Q: A tryptophan, with a glutamate beside it, marks the binding site on this target, the transposable element P transposase-like GTP-binding insertion domain-containing protein of Haemaphysalis longicornis.

The target sequence, possibly a single domain, is: MNAAFYIFFSDFPHLMKNVRNGFLETGYDTPKGNVHAGFIKEAWENDRSSVTLKVMPHISRLHLYPNGFEKMRVGPALRLFSEEVLKGLYFYRSQVEKVYGPARETEAFILRMSKLIAIMTSRCAKTSLRPDSANAAYLKEFLIFLNEWELVHIRD

The starting minibinder, 91 residues long, is: MSDDDERERERRRRRELRRLRQILIRLAFMAIILSALAEMNADDPDSPELIELVIEALRQYRPLTRRFRRLLRRLRREDDDDDRRRRRRDR

Predicted structure:
Amino acid sequence: MNAAFYIFFSDFPHLMKNVRNGFLETGYDTPKGNVHAGFIKEAWENDRSSVTLKVMPHISRLHLYPNGFEKMRVGPALRLFSEEVLKGLYFYRSQVEKVYGPARETEAFILRMSKLIAIMTSRCAKTSLRPDSANAAYLKEFLIFLNEWELVHIRD
Amino acid sequence: MSDDDERERERRRRRELRRLRQILIRLAFMAIILSALAEMNADDPDSPELIELVIEALRQYRPLTRRFRRLLRRLRREDDDDDRRRRRRDR
């Protein structure tokens, strides 16, 4: 391993907090559409008003409307980009799409984030990330997505 | 300077700040992916697939950092120009 290569890497929790903050504040203009927290907030409001079993029982105001101190915590950021939230988006898709239009790009973004987090957190305290062909293929696909994102923003 | 000129500069600045934020988020994702690839490569240093992915990630990362620096320098110049204009108006 090239030691200079490690110099360019940032702390994963810090980066995830920054991704969460931008997602909550403005969202992102991805190649196939804008993704933003409004989709999740709308699903969450429907889930709060449900008289039956909650689909997103571990999502609260803290995740969607954090104050300054709550924004320092990485745990809520990881929970926001979770399979629980993805399931909530799928379950309430029709209601959310009435408000914001197509949800598929935000769903895809949350899925990408949840898989990236799973890769980064599957390394237990005693093990590194495994050289797994599935993980490598996922990271390759993420690089393709990022390249497409870059090409869209290069154009005026 | 007319009010229309001031409003146009403000709109341009807001557009440029949005572009900067989009680049910062892509840089964050690239840093995360490079970190993951570096750890995987450390566990399997002879893997041609991992070596190729690291090279590809670096190929994408370098131009993105260059674009970030260029945009940041442009925004700093616009701030300096605005400061000079404010000082002239206050005289």

How do the two fit together?

A: The binder's first helix lays F29, M30, I32 and I33 against hydrophobic target residues including L15, M120, F142 and L146, and its second helix runs past target A136, L143 and E150. All structures and outcomes here come from computation, and none from measurement. Each mutant is compared with the parent, the best design so far.

Q: What do F29L and M30L do together?

A: They are expected to enhance affinity, and this mutant becomes the parent. In the first helix, L29 keeps target F142 and L146 and exchanges V19, M113 and L116 for L15. Binder L30 keeps target L146 but leaves L143. Elsewhere, binder Q22 gains a hydrogen bond to target D29, and binder I33 reaches target L139. The leucines may seat the helix better, though neither can be credited alone.

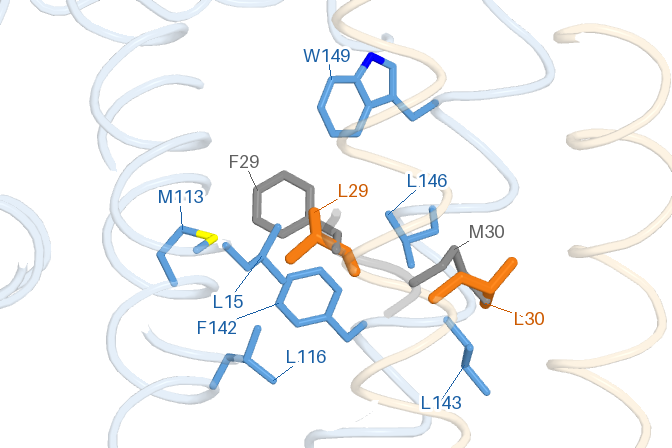
F29L and M30L near target L15, F142 and L146, with old side chains gray, new ones orange and target residues blue. Each close-up shows one of several predicted models, with close polar atoms joined by dashes; only those that persist from model to model count as bonds in the text.

Q: And L58Q, in the second helix?

A: It is predicted to stabilize the complex greatly and is carried forward. L58 has no lasting contact, while glutamine grazes target N2, A4 and F5. The binder shifts, bringing its I25, A31 and A38 against target W149, L15 and F5, although its E39 loses a salt bridge to target R123. The repositioning may matter more than the glutamine's own light contacts.

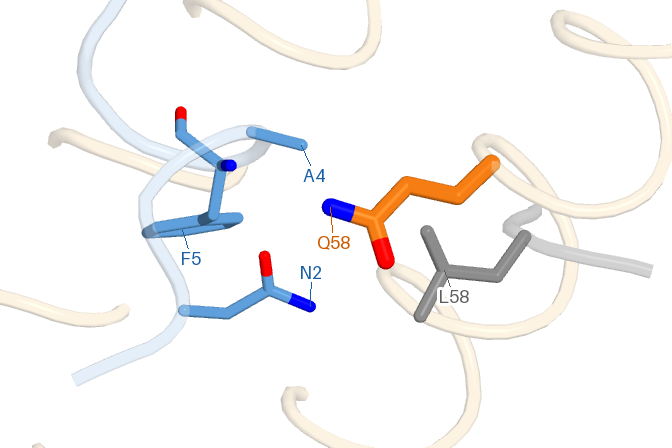
L58Q beside target N2, A4 and F5.

Q: How does R26I fare with S35M?

A: The pair is expected to hurt, so the parent stays. Binder R26 lies against target W149 and forms a salt bridge with E150. Isoleucine touches target L146 and W149 but cannot pair with a charge, and binder M35 finds no steady partner in the shifted pose. The lost bridge is a plausible cause, though not isolated here.

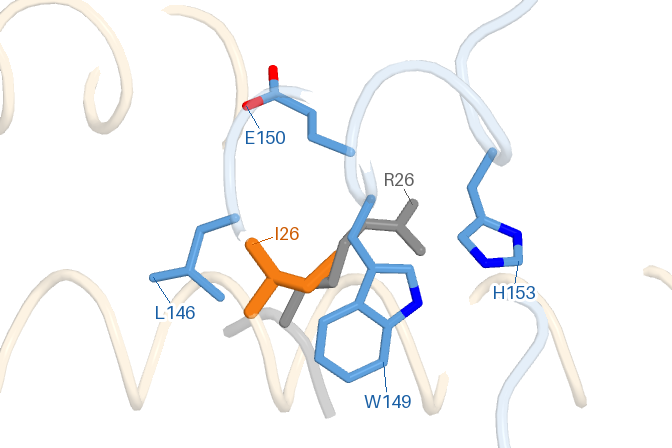
R26I among target L146, W149, E150 and H153.

Q: What about R21I, S35M and L64A?

A: Together they are expected to reduce affinity and are dropped. Binder positions 21 and 35 lose touch with target T26 and M120, respectively, while A64, like the leucine, only brushes target E150. The binder moves and gives up packing against target W149, M113 and L15. Any of the mutations could be responsible.

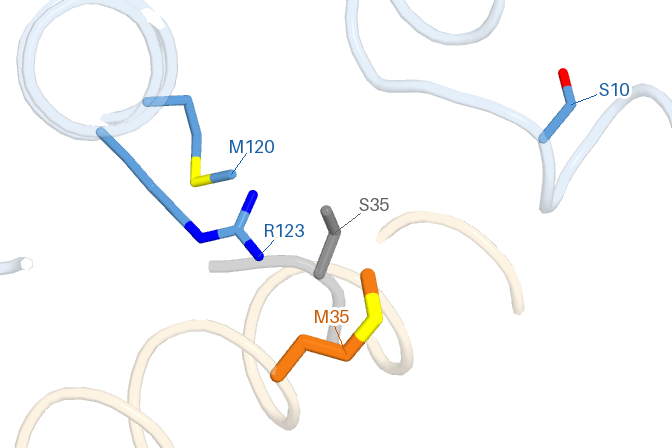
S35M with target S10, M120 and R123.

Q: What comes of R19A with A36I?

A: Predicted affinity is about the same, and the parent stands. Binder position 19 has no steady contact either way. I36 turns alanine's faint contacts into packing against target L116, I119, M120 and L139, while binder A38 leaves target F5. There seems to be room for a larger hydrophobic group, with no evident reward.

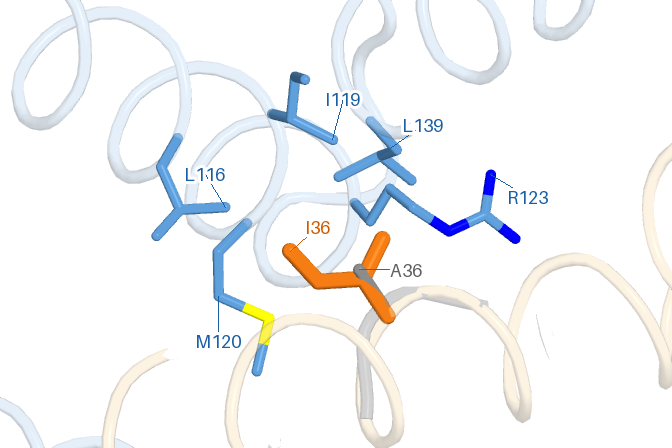
A36I among target L116, I119, M120 and L139.

Q: And L64A alone?

A: It is predicted to destabilize the complex severely and is not kept. This second-helix leucine only skims target E150, so its direct contacts do not explain the loss. The pose changes, and binder I25, L29 and A31 come away from target W149, M113 and L15. Perhaps the leucine supports the arrangement of the binder's own helices.

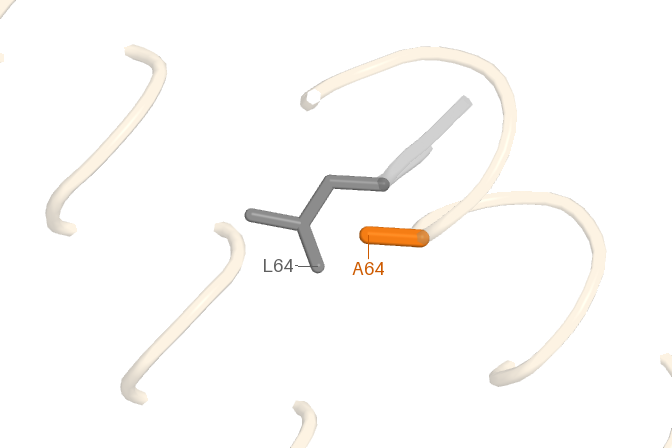
L64A, with the old binder laid onto the new pose and no target residue near enough to draw.

Q: Suppose E39S and L50T accompany L64A?

A: That mutant is also expected to hurt badly. Binder position 39 loses a backbone hydrogen bond to target R123, and position 50 its slight contact with target A136. Binder A64 makes a backbone hydrogen bond to target E150, but packing on W149 and M113 is lost again. L64A could account for the damage by itself.

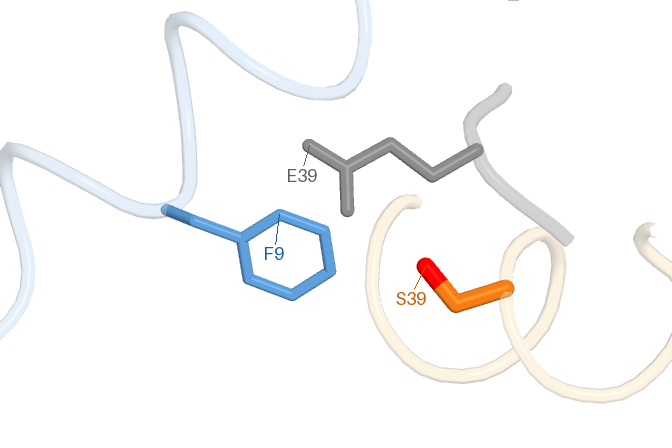
E39S near target F9, with the old binder laid onto the new pose.

Q: What do S35T, V54I and R62K change?

A: They are expected to leave affinity much as it is, and are not adopted. Binder T35 sits more fully against target M120 than serine does, position 54 loses target F5, and position 62 still has no partner. Small gains and losses may cancel.

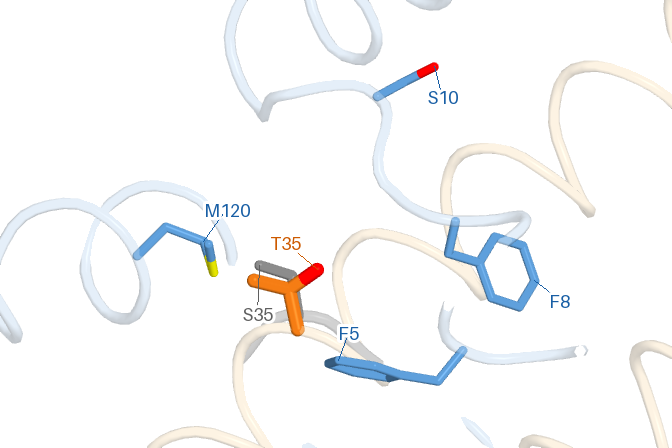
S35T with target F5, F8, S10 and M120.

Q: How about L30M plus A36E?

A: A large reduction in affinity is expected. The restored methionine touches target L146, as leucine does. Binder E36 presses against target M120 and L139, which alanine hardly reaches, and the pose shifts. Since isoleucine appears tolerated here, the likelier problem is a charge in hydrophobic surroundings, though L30M may contribute.

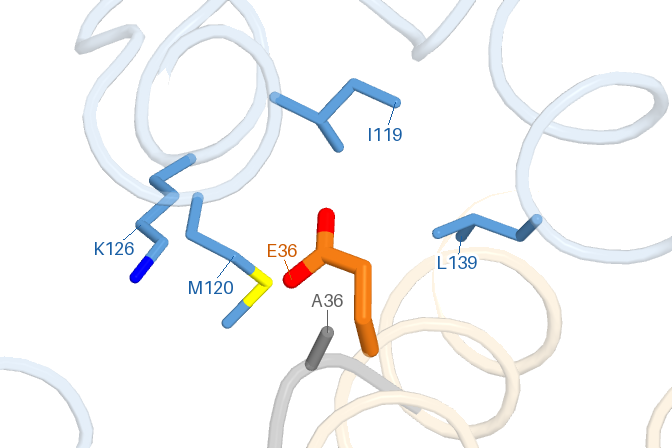
A36E among target I119, M120, K126 and L139.

Q: And R18Q, L37G and R67F?

A: They are predicted to destabilize the complex sharply, leaving no reliable pose. In the parent, binder R18 forms a salt bridge with target D29 and a hydrogen bond to the T26 backbone. Binder L37 rests on target L139, and binder R67 pairs with target E150. The mutations remove both charges and put flexible glycine in a helix, and their effects cannot be separated.

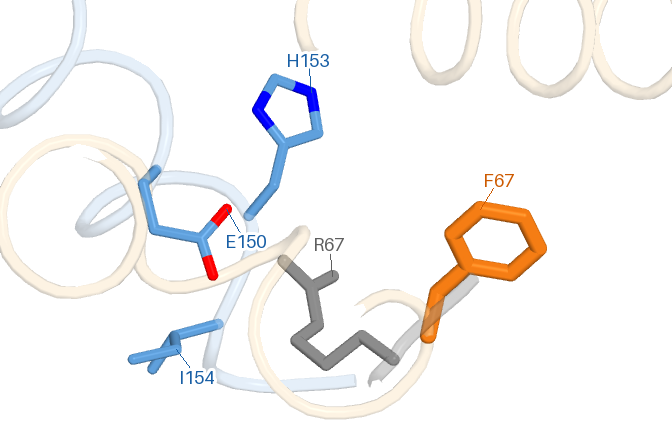
R67F laid onto the earlier design's pose, near target E150, H153 and I154.

Q: What does A38G do?

A: It is expected neither to help nor to hurt, so alanine stays. Binder A38 touches target F5 and F9, whereas glycine retains only a glancing contact with F5. That small patch of packing seems to contribute little.

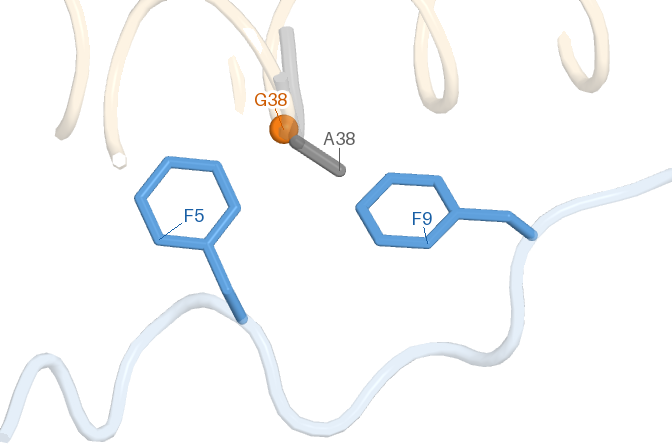
A38G beside target F5 and F9.

Q: And S35M by itself?

A: The complex is predicted to be about as stable as before, and the parent is retained. Serine just reaches target M120, while methionine spreads across D11, F12, L15 and M120. Binder A31 loses target L15, however. More contact at one position need not mean a better interface.

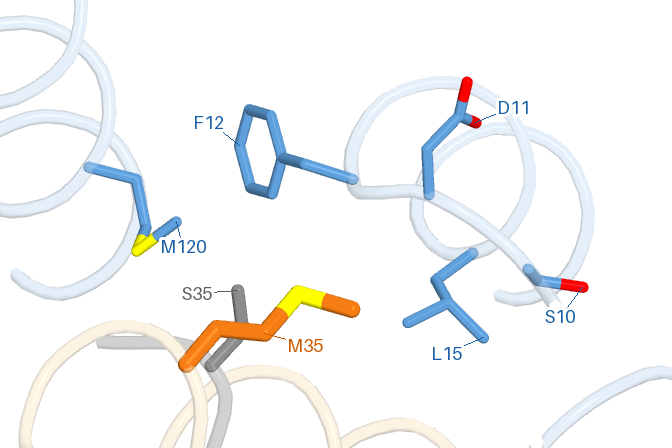
S35M among target D11, F12, L15 and M120.

Q: What if R21I, I25A and S35M come together?

A: This mutant is expected to enhance affinity and becomes the parent. Binder I21 adds target E25 to the arginine's contact with T26. The smaller binder A25 keeps target Y28 but releases V19 and W149, and binder M35 lies on target F12 and M120. Binder Q22 gains a hydrogen bond to target D29, while binder L24 and A28 meet target I7 and L15. As S35M alone is neutral, the benefit probably involves R21I, I25A or the combination.

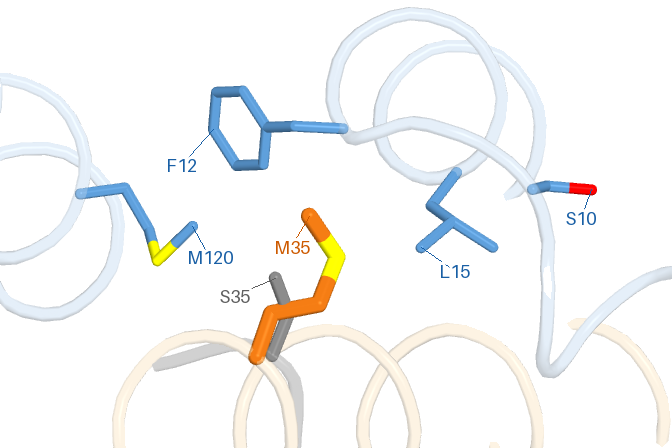
S35M with target S10, F12, L15 and M120.

Q: On that parent, what does R67N do?

A: It is expected to hurt greatly, so arginine stays. From the second helix, R67 makes a salt bridge with target E150 and a hydrogen bond to the H153 backbone. With asparagine, the binder cannot be placed with confidence, probably because the short, neutral side chain lacks the reach and charge for those bonds.

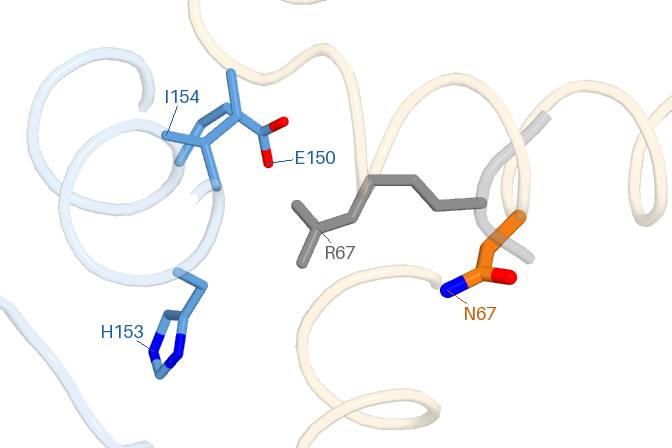
R67N laid onto the earlier design's pose, beside target E150, H153 and I154.

Q: How does A38G behave in this background?

A: No real change in affinity is expected, and it is not kept. Neither alanine nor glycine holds a contact with the target here, which fits a position of little importance to the interface.

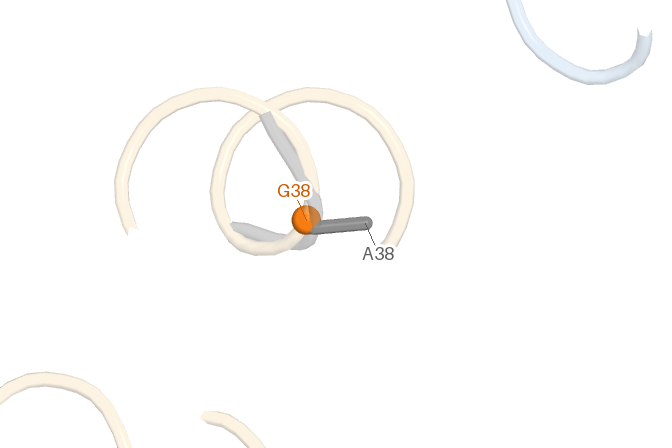
A38G, with no target residue close enough to draw.

Q: And L24Y?

A: Predicted stability stays about level, so leucine remains. Both side chains lie against target I7 and N18. Binder E39 and D43 gain polar contacts with target R123, while binder I21 loses target E25. The position apparently accepts an aromatic ring without profiting from it.

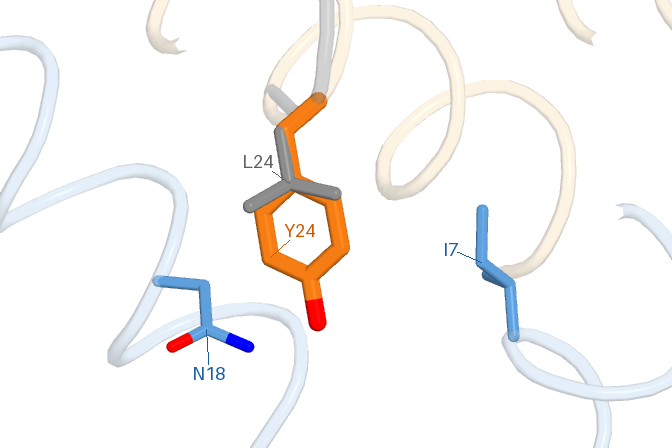
L24Y beside target I7 and N18.

Q: What about R26I alone?

A: It is expected to reduce affinity drastically and is dropped. The parent's R26 rests on target W149 and E150 and forms a salt bridge with the latter, while the mutant has no dependable pose. This supports the suspicion that R26I is the harmful member of its earlier pairing with S35M.

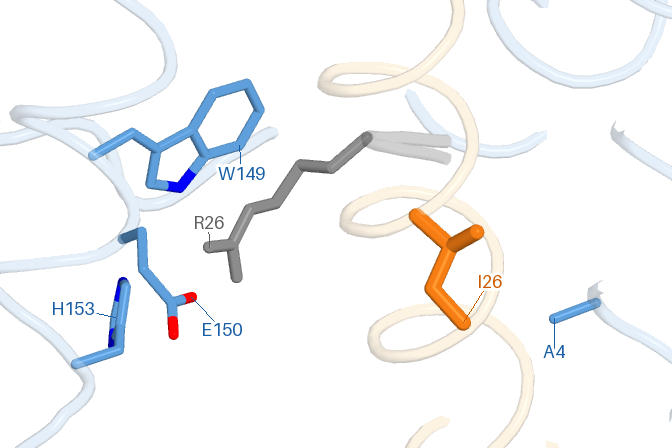
R26I laid onto the earlier design's pose, near target W149, E150 and H153.

Q: And R26Y?

A: Tyrosine is likewise predicted to destabilize the complex strongly, with no trustworthy pose. It offers bulk and a hydroxyl, but no positive charge for target E150. Both replacements suggest that packing cannot substitute for arginine's salt bridge.

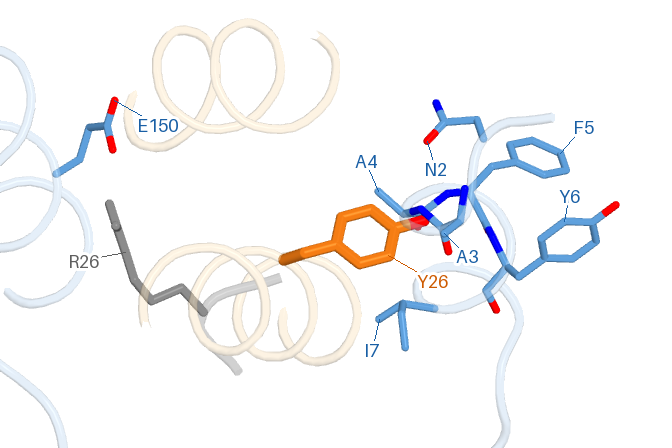
R26Y laid onto the earlier design's pose, with target A4, F5, Y6 and E150.

Q: Which design comes out best overall?

A: The one carrying F29L, M30L, L58Q, R21I, I25A and S35M. Together these are expected to enhance affinity greatly over the start, and the interface is predicted with confidence.

Its sequence is: MSDDDERERERRRRRELRRLIQILARLALLAIILMALAEMNADDPDSPELIELVIEAQRQYRPLTRRFRRLLRRLRREDDDDDRRRRRRDR

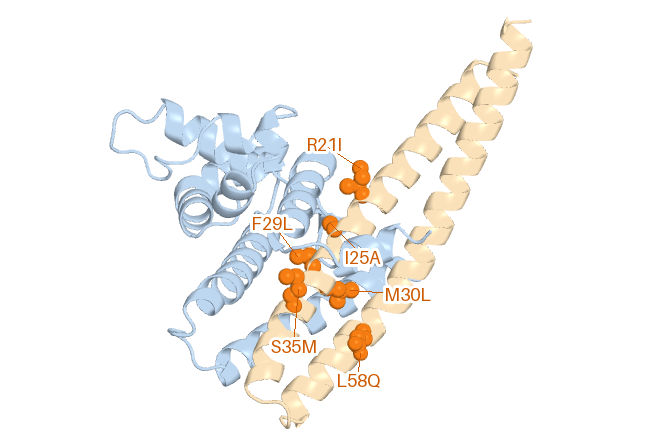
The whole final complex, with the target pale blue, the binder pale orange and side chains that differ from the start as orange spheres.

Q: So what does this target want from a binder?

A: The predictions favor a hydrophobic helix face bordered by polar anchors. Binder L29, L30, I32, I33, M35 and L37 cover the target surface formed by F12, L15, M120, L139, F142, L143 and L146. The clearest requirement is a long, positive side chain at binder positions 26 and 67, where both arginines pair with target E150. Binder R18 and Q22 bond to target D29, though their separate worth is untested.

The predictions also favor glutamine over leucine at binder position 58, leucine over alanine at 64, and I21, A25 and M35 as a set. Extra bulk at binder positions 24, 35 or 36 appears tolerated but brings no evident gain of its own. The changes to avoid are removing either arginine that pairs with target E150, trimming binder L64 to alanine and, probably, placing a negative charge at binder position 36.